The target is an ABM domain-containing protein from leotiomyceta.

Target sequence: MEKGDGSDDGLHQVKELLQAQCEAVHGKENYALRFSLTEQIETESPEFCLFETYTSKEATDLHLAQPHFKQLMSTLQDEKLLVKAPSVWKTKSVAGFDLDRNCMPAL

Starting antibody Fv, numbered sequentially along its heavy (H:) and light (L:) chains: VH: EVQLVESGGGLVQPGGSLRLSCAASGFFLFMADIHWVRQAPGKGLEWVASILGFNNKPYYADSVKGRFTISADTSKNTAYLQMNSLRAEDTAVYYCAREYGKAFNYWGQGTLVTVSS VL: DIQMTQSPSSLSASVGDRVTITCRASQRVSDDDEVAWYQQKPGKAPKLLIYSDSTLASGVPSRFSGSRSGTDFTLTISSLQPEDFATYYCQQSDDPPTFTFGQGTKVEIK

This is the structural model for those sequences.
Amino acid sequence: MEKGDGSDDGLHQVKELLQAQCEAVHGKENYALRFSLTEQIETESPEFCLFETYTSKEATDLHLAQPHFKQLMSTLQDEKLLVKAPSVWKTKSVAGFDLDRNCMPAL
Amino acid sequence: EVQLVESGGGLVQPGGSLRLSCAASGFFLFMADIHWVRQAPGKGLEWVASILGFNNKPYYADSVKGRFTISADTSKNTAYLQMNSLRAEDTAVYYCAREYGKAFNYWGQGTLVTVSS
Amino acid sequence: DIQMTQSPSSLSASVGDRVTITCRASQRVSDDDEVAWYQQKPGKAPKLLIYSDSTLASGVPSRFSGSRSGTDFTLTISSLQPEDFATYYCQQSDDPPTFTFGQGTKVEIK
Repeated sequence: MEKGDGSDDGLHQVKELLQAQCEAVHGKENYALRFSLTEQIETESPEFCLFETYTSKEATDLHLAQPHFKQLMSTLQDEKLLVKAPSVWKTKSVAGFDLDRNCMPAL
Repeated sequence: EVQLVESGGGLVQPGGSLRLSCAASGFFLFMADIHWVRQAPGKGLEWVASILGFNNKPYYADSVKGRFTISADTSKNTAYLQMNSLRAEDTAVYYCAREYGKAFNYWGQGTLVTVSS
Repeated sequence: DIQMTQSPSSLSASVGDRVTITCRASQRVSDDDEVAWYQQKPGKAPKLLIYSDSTLASGVPSRFSGSRSGTDFTLTISSLQPEDFATYYCQQSDDPPTFTFGQGTKVEIK
């Protein structure tokens, strides 16, 4: 997800909104296995990135249907907090490990 | 300013087809969930179909399933409702609306579809 | 499927009256943010008044309020104004995202 208009106030507001989204997903969506907010470093125009992992394709549909998610999307747009449309990549697990250092299962 | 503008309504015979358009401005359509809600003359509101922004997943009311198709073209920021096999009971004003957490906070002006011999 | 039965179907009231409109769900609706209320004037699209049972939409006067008791959902207008003569609809969302409206309540001048 990309940051807003580039002002300190806009960046702070987007970060707070995305932090609140992380808390809502953690509390309400047990099928979301990862929902991690990160911010680019070593750049003049940092963007926020969300890394999301769900138990299934169907779980992604449940997430997209959540009222808190829909409210976030509307707020970002109605308050003009986006410079451009967010980039979205849909992926599946291929290899690696997570914070517990267990290898990720093949899908 | 958020706006939704419907078009494509008109008079059509039973069994005919019609495509409605919902042109969105002031927001990115692919980040929003768009719904069609209809209202028969003198009657109440009836949800018809939805398309979720990020995955383009469609949902339909039982009364239209198999006959109507909702879609979106992000390059034109426009949603569509393709209506086939139209029946007299499909006569209504058709509104498009944007969802805000299980409620519809922005509505278009509506477009009238009349299905009559 | 959840059915929403709205009552009364119409009512007559005077400016300044307290007005109450009720929707009853045919089954228990989830505990939060499931019911919305809309106002519709002739020839116009519906306007959102209340969402999540009791939260006022932006720009809606505080004389409107919503509440929930079990499967009963209530819209109250504490002091009716001339601009409030309209038809009111309740709406709920089922799981997955399907939507059902009540049949409407027309509020008319007495």

Everything said here about structures and binding comes from computational prediction, not measurement.

What do H:F30L, H:F54I and L:D33S do to the starting design, whose position on the target is too uncertain to assign any contacts?

Result: Computed binding stays about level, and the start remains the working design. Two smaller hydrophobic side chains and one less negative charge leave the placement unresolved.

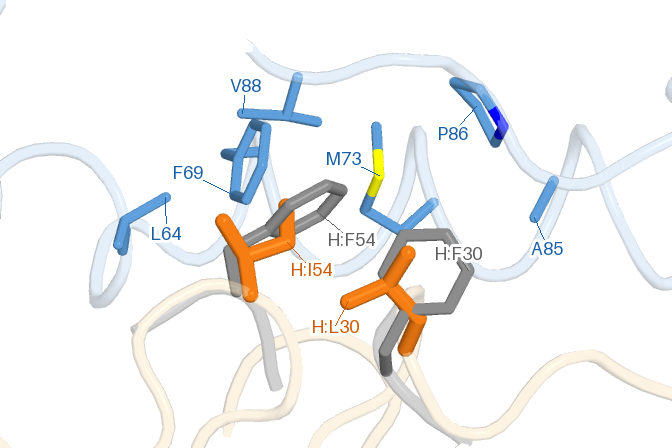
H:F54I and H:F30L with target Leu64, Phe69 and Val88; close-ups show old side chains in gray, new ones in orange and target residues in blue. These views use one predicted model apiece and draw its polar contacts as dashes; the text follows the consensus of the predictions, so the two can differ.

How does the start respond to H:G26S, H:F30Y, H:N55H and H:Y59H, in CDR-H1 and CDR-H2?

Result: Computed binding goes down. This variant also lacks a reliable placement, so no contact can explain the loss.

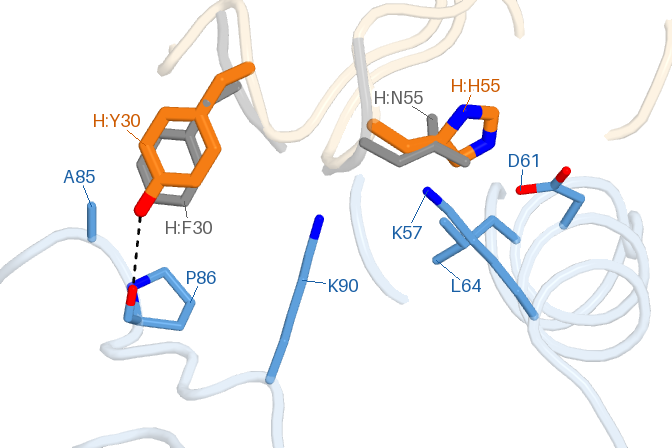
H:N55H and H:F30Y with target Asp61, Leu64 and Pro86.

What about H:M31T, H:A32S, H:N55F and H:K57N, in the same two loops of the start?

Result: Again computed binding goes down. CDR-H1 becomes more polar and CDR-H2 loses a charge, but without a settled complex the cause is unknown.

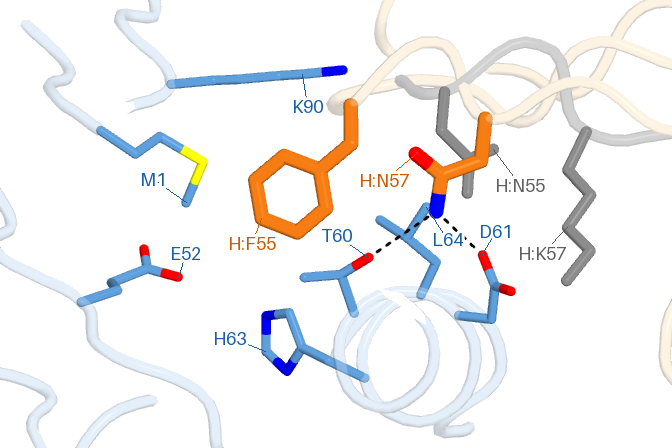
H:N55F and H:K57N with target Asp61, Leu64 and Lys90.

What happens when the start takes H:F28L, H:F30S and H:A32V in CDR-H1, plus H:G101S in CDR-H3?

Result: With two aromatic rings gone, computed binding goes down. The placement is still uncertain, and no single substitution can be blamed.

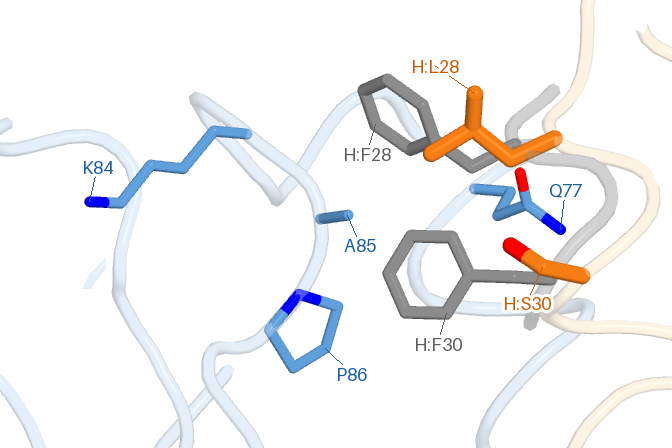
H:F28L and H:F30S with target Gln77, Lys84 and Ala85.

How does the start fare with H:M31L, H:D33E, L:D33S and L:P97N?

Result: Computed binding is essentially unchanged. The heavy-chain substitutions are conservative, the light-chain ones less so, and no dependable interface emerges.

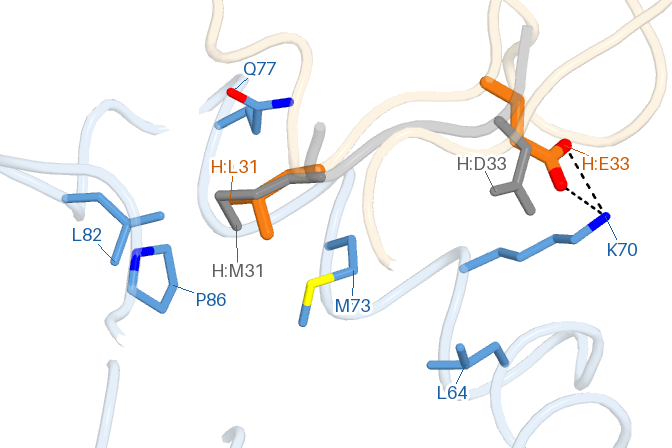
H:M31L and H:D33E with target Lys70, Met73 and Leu82.

What follows from giving the start H:L52F in CDR-H2 and H:Y100R in CDR-H3?

Result: Computed binding goes up, the complex is now modelled with confidence, and this becomes the working design. H:Phe52 rests against target Lys70, while H:Arg100 lies against target Ser74 and forms a salt bridge with Asp78. A broad ring suits the hydrocarbon stem of a lysine, and arginine complements aspartate. Both may help anchor the antibody, though their contributions cannot be separated.

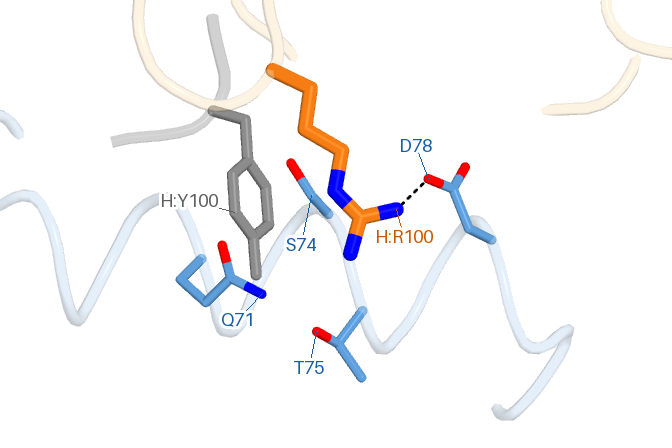
H:Y100R with target Ser74, Thr75 and Asp78.

What do H:G26S, H:M31F, H:K57N and H:R100Y do? In the working design, H:Gly26 grazes target Lys80, and H:Met31 nestles among target Met73, Leu76, Gln77, Leu82 and Pro86. H:Lys57 and H:Arg100 form salt bridges with target Asp61 and Asp78, respectively.

Result: Computed binding goes down sharply, and the placement becomes uncertain again. The charges behind both salt bridges are gone, and a rigid ring may fit poorly where flexible methionine sat.

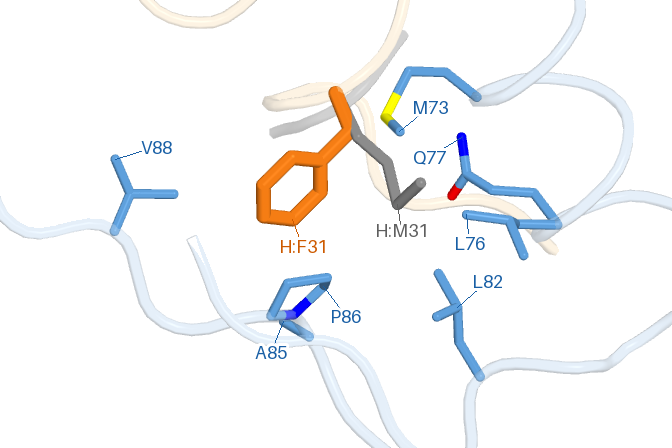
H:M31F with target Met73, Leu76, Leu82 and Pro86.

How do H:F27S, H:M31Q, H:F54I and H:N55G compare? H:Phe27 brushes target Gln77, and H:Met31 occupies its largely hydrophobic patch. H:Phe54 covers target Leu64, Phe69, Met73 and Val88, while H:Asn55 touches Leu64 and hydrogen-bonds to Asp61.

Result: Down goes computed binding, by a wide margin, leaving no trustworthy complex. Glutamine puts a polar amide into nonpolar surroundings, and glycine has no side chain to offer target Asp61. Either could contribute, as could the lost rings.

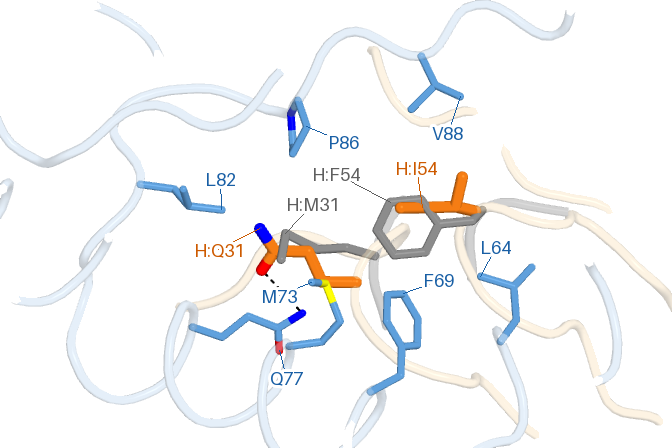
H:M31Q and H:F54I with target Leu64, Phe69, Met73 and Leu82.

What comes of H:F27Q, H:F30L and H:F54L? The three phenylalanines respectively skim target Gln77, lean on Val88, and cover Leu64, Phe69, Met73 and Val88.

Result: Computed binding goes up, and all three substitutions enter the working design. H:Gln27 still only skims target Gln77, and H:Leu30 lightly touches Ala85, Pro86 and Val88. H:Leu54 keeps target Leu64 and Phe69 and adds a backbone hydrogen bond to Lys90. H:Phe52 now reaches Leu64 and Phe69 too, and H:Asp33 lies against target Lys70. Less bulk may let the loops settle closer, but no substitution earns the credit alone.

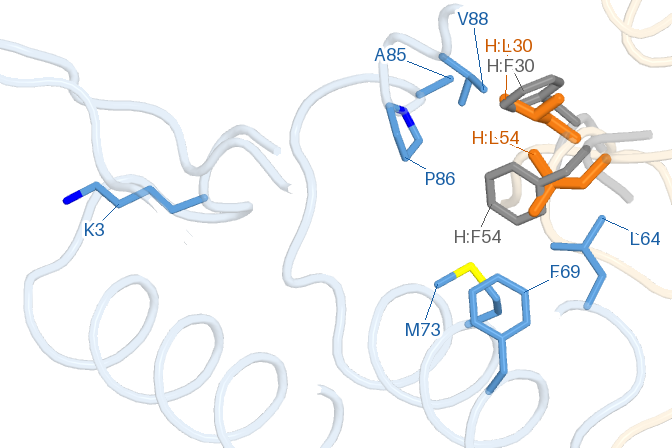
H:F54L and H:F30L with target Leu64, Phe69, Pro86 and Val88.

What is the effect of H:F28W, H:D33S, H:F52Y and H:R98Y? H:Phe28 contacts target Gln77, Lys84 and Ala85, with a backbone hydrogen bond to Gln77. H:Asp33 has a salt bridge to target Lys70, and H:Phe52 sits against Leu64, Phe69 and Lys70. H:Arg98 hydrogen-bonds to target Ser74 and pairs with Asp78.

Result: Computed binding goes down. H:Trp28 keeps the backbone bond and spreads across target Leu82 through Ala85, and H:Gln27 gains a hydrogen bond to Asp78. However, H:Ser33 and H:Tyr98 make no lasting contact, H:Tyr52 holds only target Leu64, now with a hydrogen bond to its backbone, and H:Arg100 loses a hydrogen bond to Thr75. The missing salt bridges and reduced packing at H:52 probably outweigh the gains.

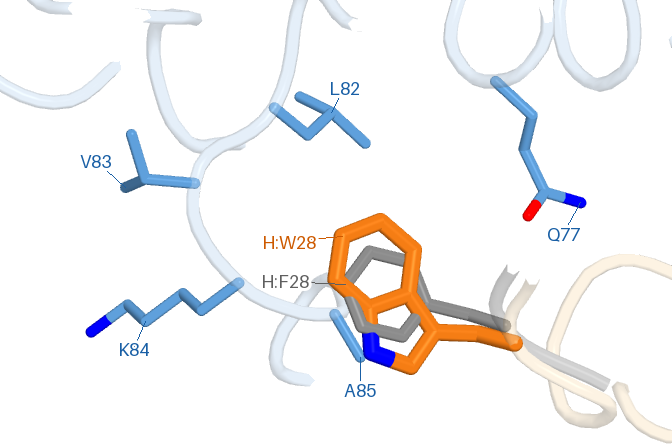
H:F28W with target Gln77, Leu82, Val83, Lys84 and Ala85.

Where do H:F28R, H:N55S, H:R100D and H:Y106T lead? H:Phe28 lies on target Gln77, Lys84 and Ala85, and H:Asn55 bonds to Asp61. H:Arg100 engages target Ser74, Thr75 and Asp78, the last of which H:Tyr106 grazes.

Result: Computed binding goes down steeply, and the model no longer settles on an interface. Repulsion is a plausible cause, since the old arrangement would put H:Asp100 near target Asp78 and H:Arg28 near target Lys84.

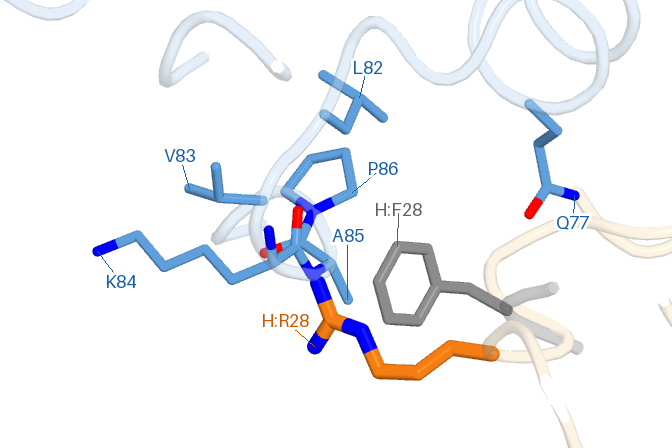
H:F28R, with the variant overlaid on the earlier design's pose, beside target Gln77, Lys84 and Ala85.

What happens with H:L30F, H:F52V and H:Y106D? H:Leu30 lightly touches target Ala85, Pro86 and Val88, H:Phe52 spans Leu64, Phe69 and Lys70, and H:Tyr106 brushes Asp78.

Result: The placement is lost, and computed binding goes down a long way. H:Phe30 was present in an earlier well-defined complex, so suspicion falls more on the other two. Valine is probably too short to replace the ring, and aspartate brings a like charge toward target Asp78.

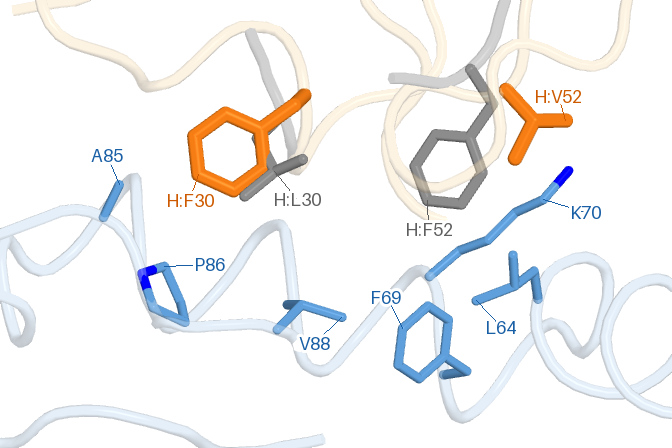
H:F52V and H:L30F with target Leu64, Phe69, Lys70 and Val88.

How does the working design take H:M31N, H:L54F and H:R100K? H:Met31 sits in the patch around target Met73 and Leu82, H:Leu54 meets Leu64, Phe69 and Lys90, and H:Arg100 meets Ser74, Thr75 and Asp78.

Result: Computed binding goes down heavily, with no reliable placement. Asparagine is short and polar for that patch. Lysine keeps the charge but lacks arginine's flat, multi-donor tip, which may matter here, although this variant cannot show that on its own.

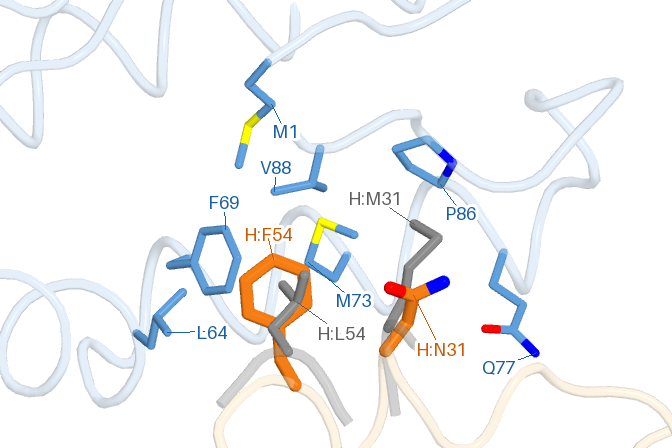
H:L54F and H:M31N with target Leu64, Phe69, Met73 and Pro86.

What do H:F28W, H:L29I, H:G101S and L:A57Q bring? Of the old residues, only H:Phe28 steadily touches the target, at Gln77, Lys84 and Ala85.

Result: Computed binding goes up, making this the working design. H:Trp28 keeps the backbone bond to target Gln77 and covers Leu82, Val83, Lys84 and Ala85. H:Gln27 packs against target Gln77 and hydrogen-bonds to Asp78, which H:Arg100 now also presses against. H:Ser101 just reaches target Gln71, while H:Ile29 and L:Gln57 make no steady contact. The larger ring is a likely contributor, though not an isolated one. It made the same contacts in an earlier variant, where accompanying losses may have masked a benefit.

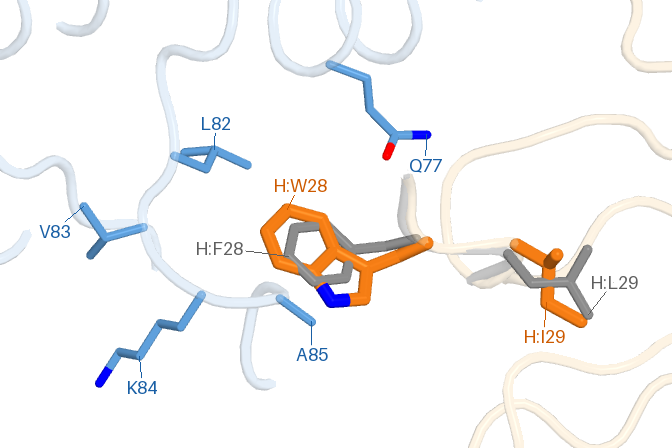
H:F28W and H:L29I with target Gln77, Leu82, Val83, Lys84 and Ala85.

What do H:D33N and H:R100H do? H:Asp33 forms a salt bridge with target Lys70, and H:Arg100 forms one with Asp78 while contacting Ser74 and Thr75.

Result: Computed binding goes down markedly. H:Asn33 still touches target Lys70 and H:His100 hydrogen-bonds to Ser74, but both salt bridges vanish, and H:Phe52 loses Lys70. Neighbors step in: H:Glu99 pairs with target Lys70, H:Ser101 bonds to Gln71 and H:Asn105 to Asp78. These apparently cannot replace the original charge pairs.

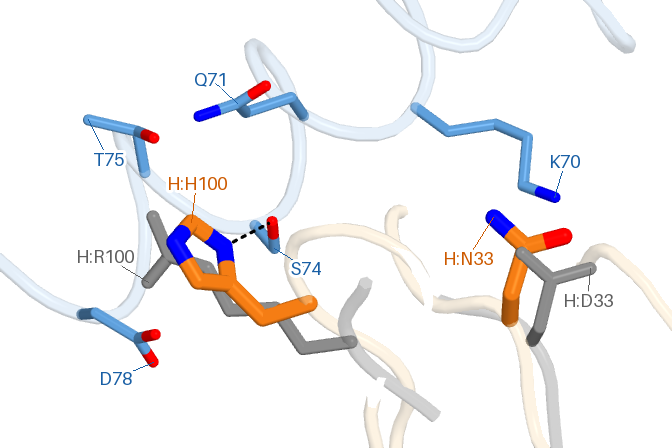
H:R100H and H:D33N with target Lys70, Ser74, Thr75 and Asp78.

How does a variant with H:M31Q, H:R100G, H:S101F and H:Y106I fare? H:Met31 fills the patch around target Met73 and Leu82, H:Arg100 pairs with Asp78, and H:Ser101 and H:Tyr106 graze Gln71 and Asp78, respectively.

Result: By a large margin, computed binding goes down, and the interface becomes undefined. Losing both the hydrophobic methionine and the charged arginine is the likeliest explanation.

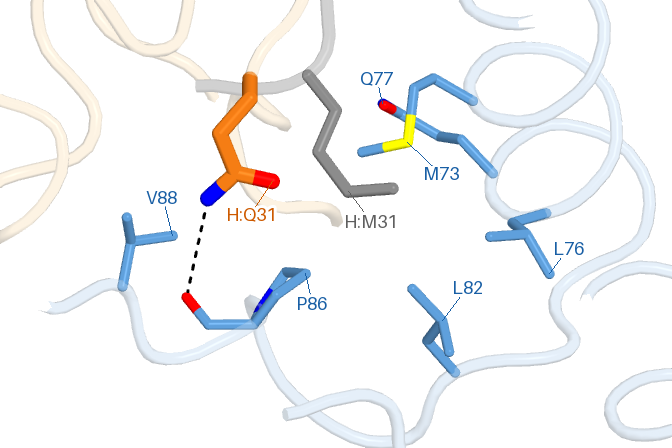
H:M31Q with target Met73, Leu76, Leu82 and Pro86.

What results from H:W28Y, H:F52G, H:R100Y and H:S101I? H:Trp28 covers target Leu82 through Ala85, H:Phe52 spans Leu64, Phe69 and Lys70, H:Arg100 engages Ser74, Thr75 and Asp78, and H:Ser101 brushes Gln71.

Result: Computed binding goes down greatly. H:Tyr28 retains the backbone bond to target Gln77 but gives up Leu82 and Val83. H:Gly52 has no steady contact, H:Tyr100 keeps only target Ser74, and H:Gln27 and H:Asp33 also lose contacts. H:Ile101 packs against target Gln71, evidently too little to offset weakening across all three heavy-chain loops.

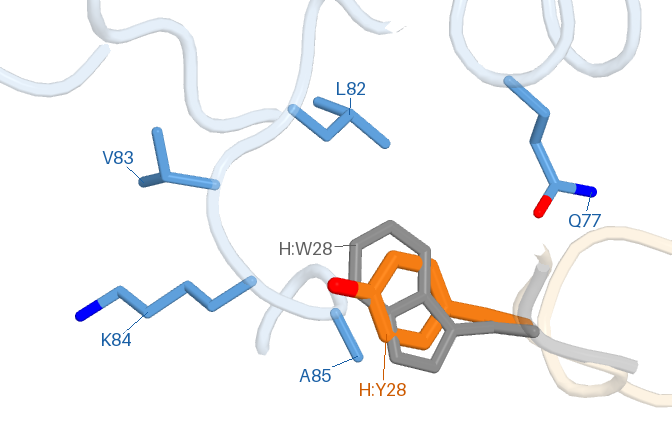
H:W28Y with target Gln77, Leu82, Val83, Lys84 and Ala85.

The best design overall carries H:F27Q, H:F28W, H:L29I, H:F30L, H:L52F, H:F54L, H:Y100R, H:G101S and L:A57Q. Its computed binding is far above that of the start, and its interface is predicted with confidence.

Final sequence: VH: EVQLVESGGGLVQPGGSLRLSCAASGQWILMADIHWVRQAPGKGLEWVASIFGLNNKPYYADSVKGRFTISADTSKNTAYLQMNSLRAEDTAVYYCARERSKAFNYWGQGTLVTVSS VL: DIQMTQSPSSLSASVGDRVTITCRASQRVSDDDEVAWYQQKPGKAPKLLIYSDSTLQSGVPSRFSGSRSGTDFTLTISSLQPEDFATYYCQQSDDPPTFTFGQGTKVEIK

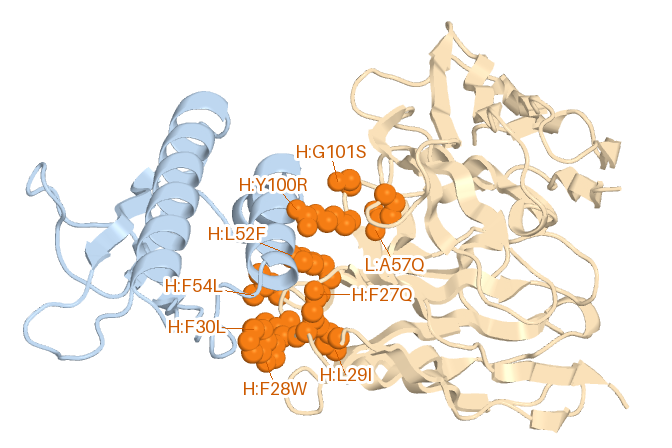
The whole final complex, with the target in pale blue, the binder in pale orange and side chains that differ from the start as orange spheres.

The predictions favor a heavy-chain interface with hydrophobic packing flanked by matched charges. In CDR-H1, they favor tryptophan at H:28 over target Leu82 through Ala85, flexible methionine at H:31 among Met73, Leu76, Leu82 and Pro86, and glutamine at H:27 beside Gln77 and Asp78. In CDR-H2, they favor phenylalanine at H:52 and leucine at H:54 against target Leu64 and Phe69, with asparagine at H:55 bonding to Asp61. Target Lys70 is met by H:Asp33, and target Asp78 by H:Arg98 and H:Arg100.

They disfavor polar residues at H:31, small ones at H:52, acidic ones near target Asp78, and removal of the salt bridges. Every variant that replaces H:Arg100, even with lysine, shows a large predicted loss. Because substitutions always come in groups, these preferences are inferences from recurring patterns.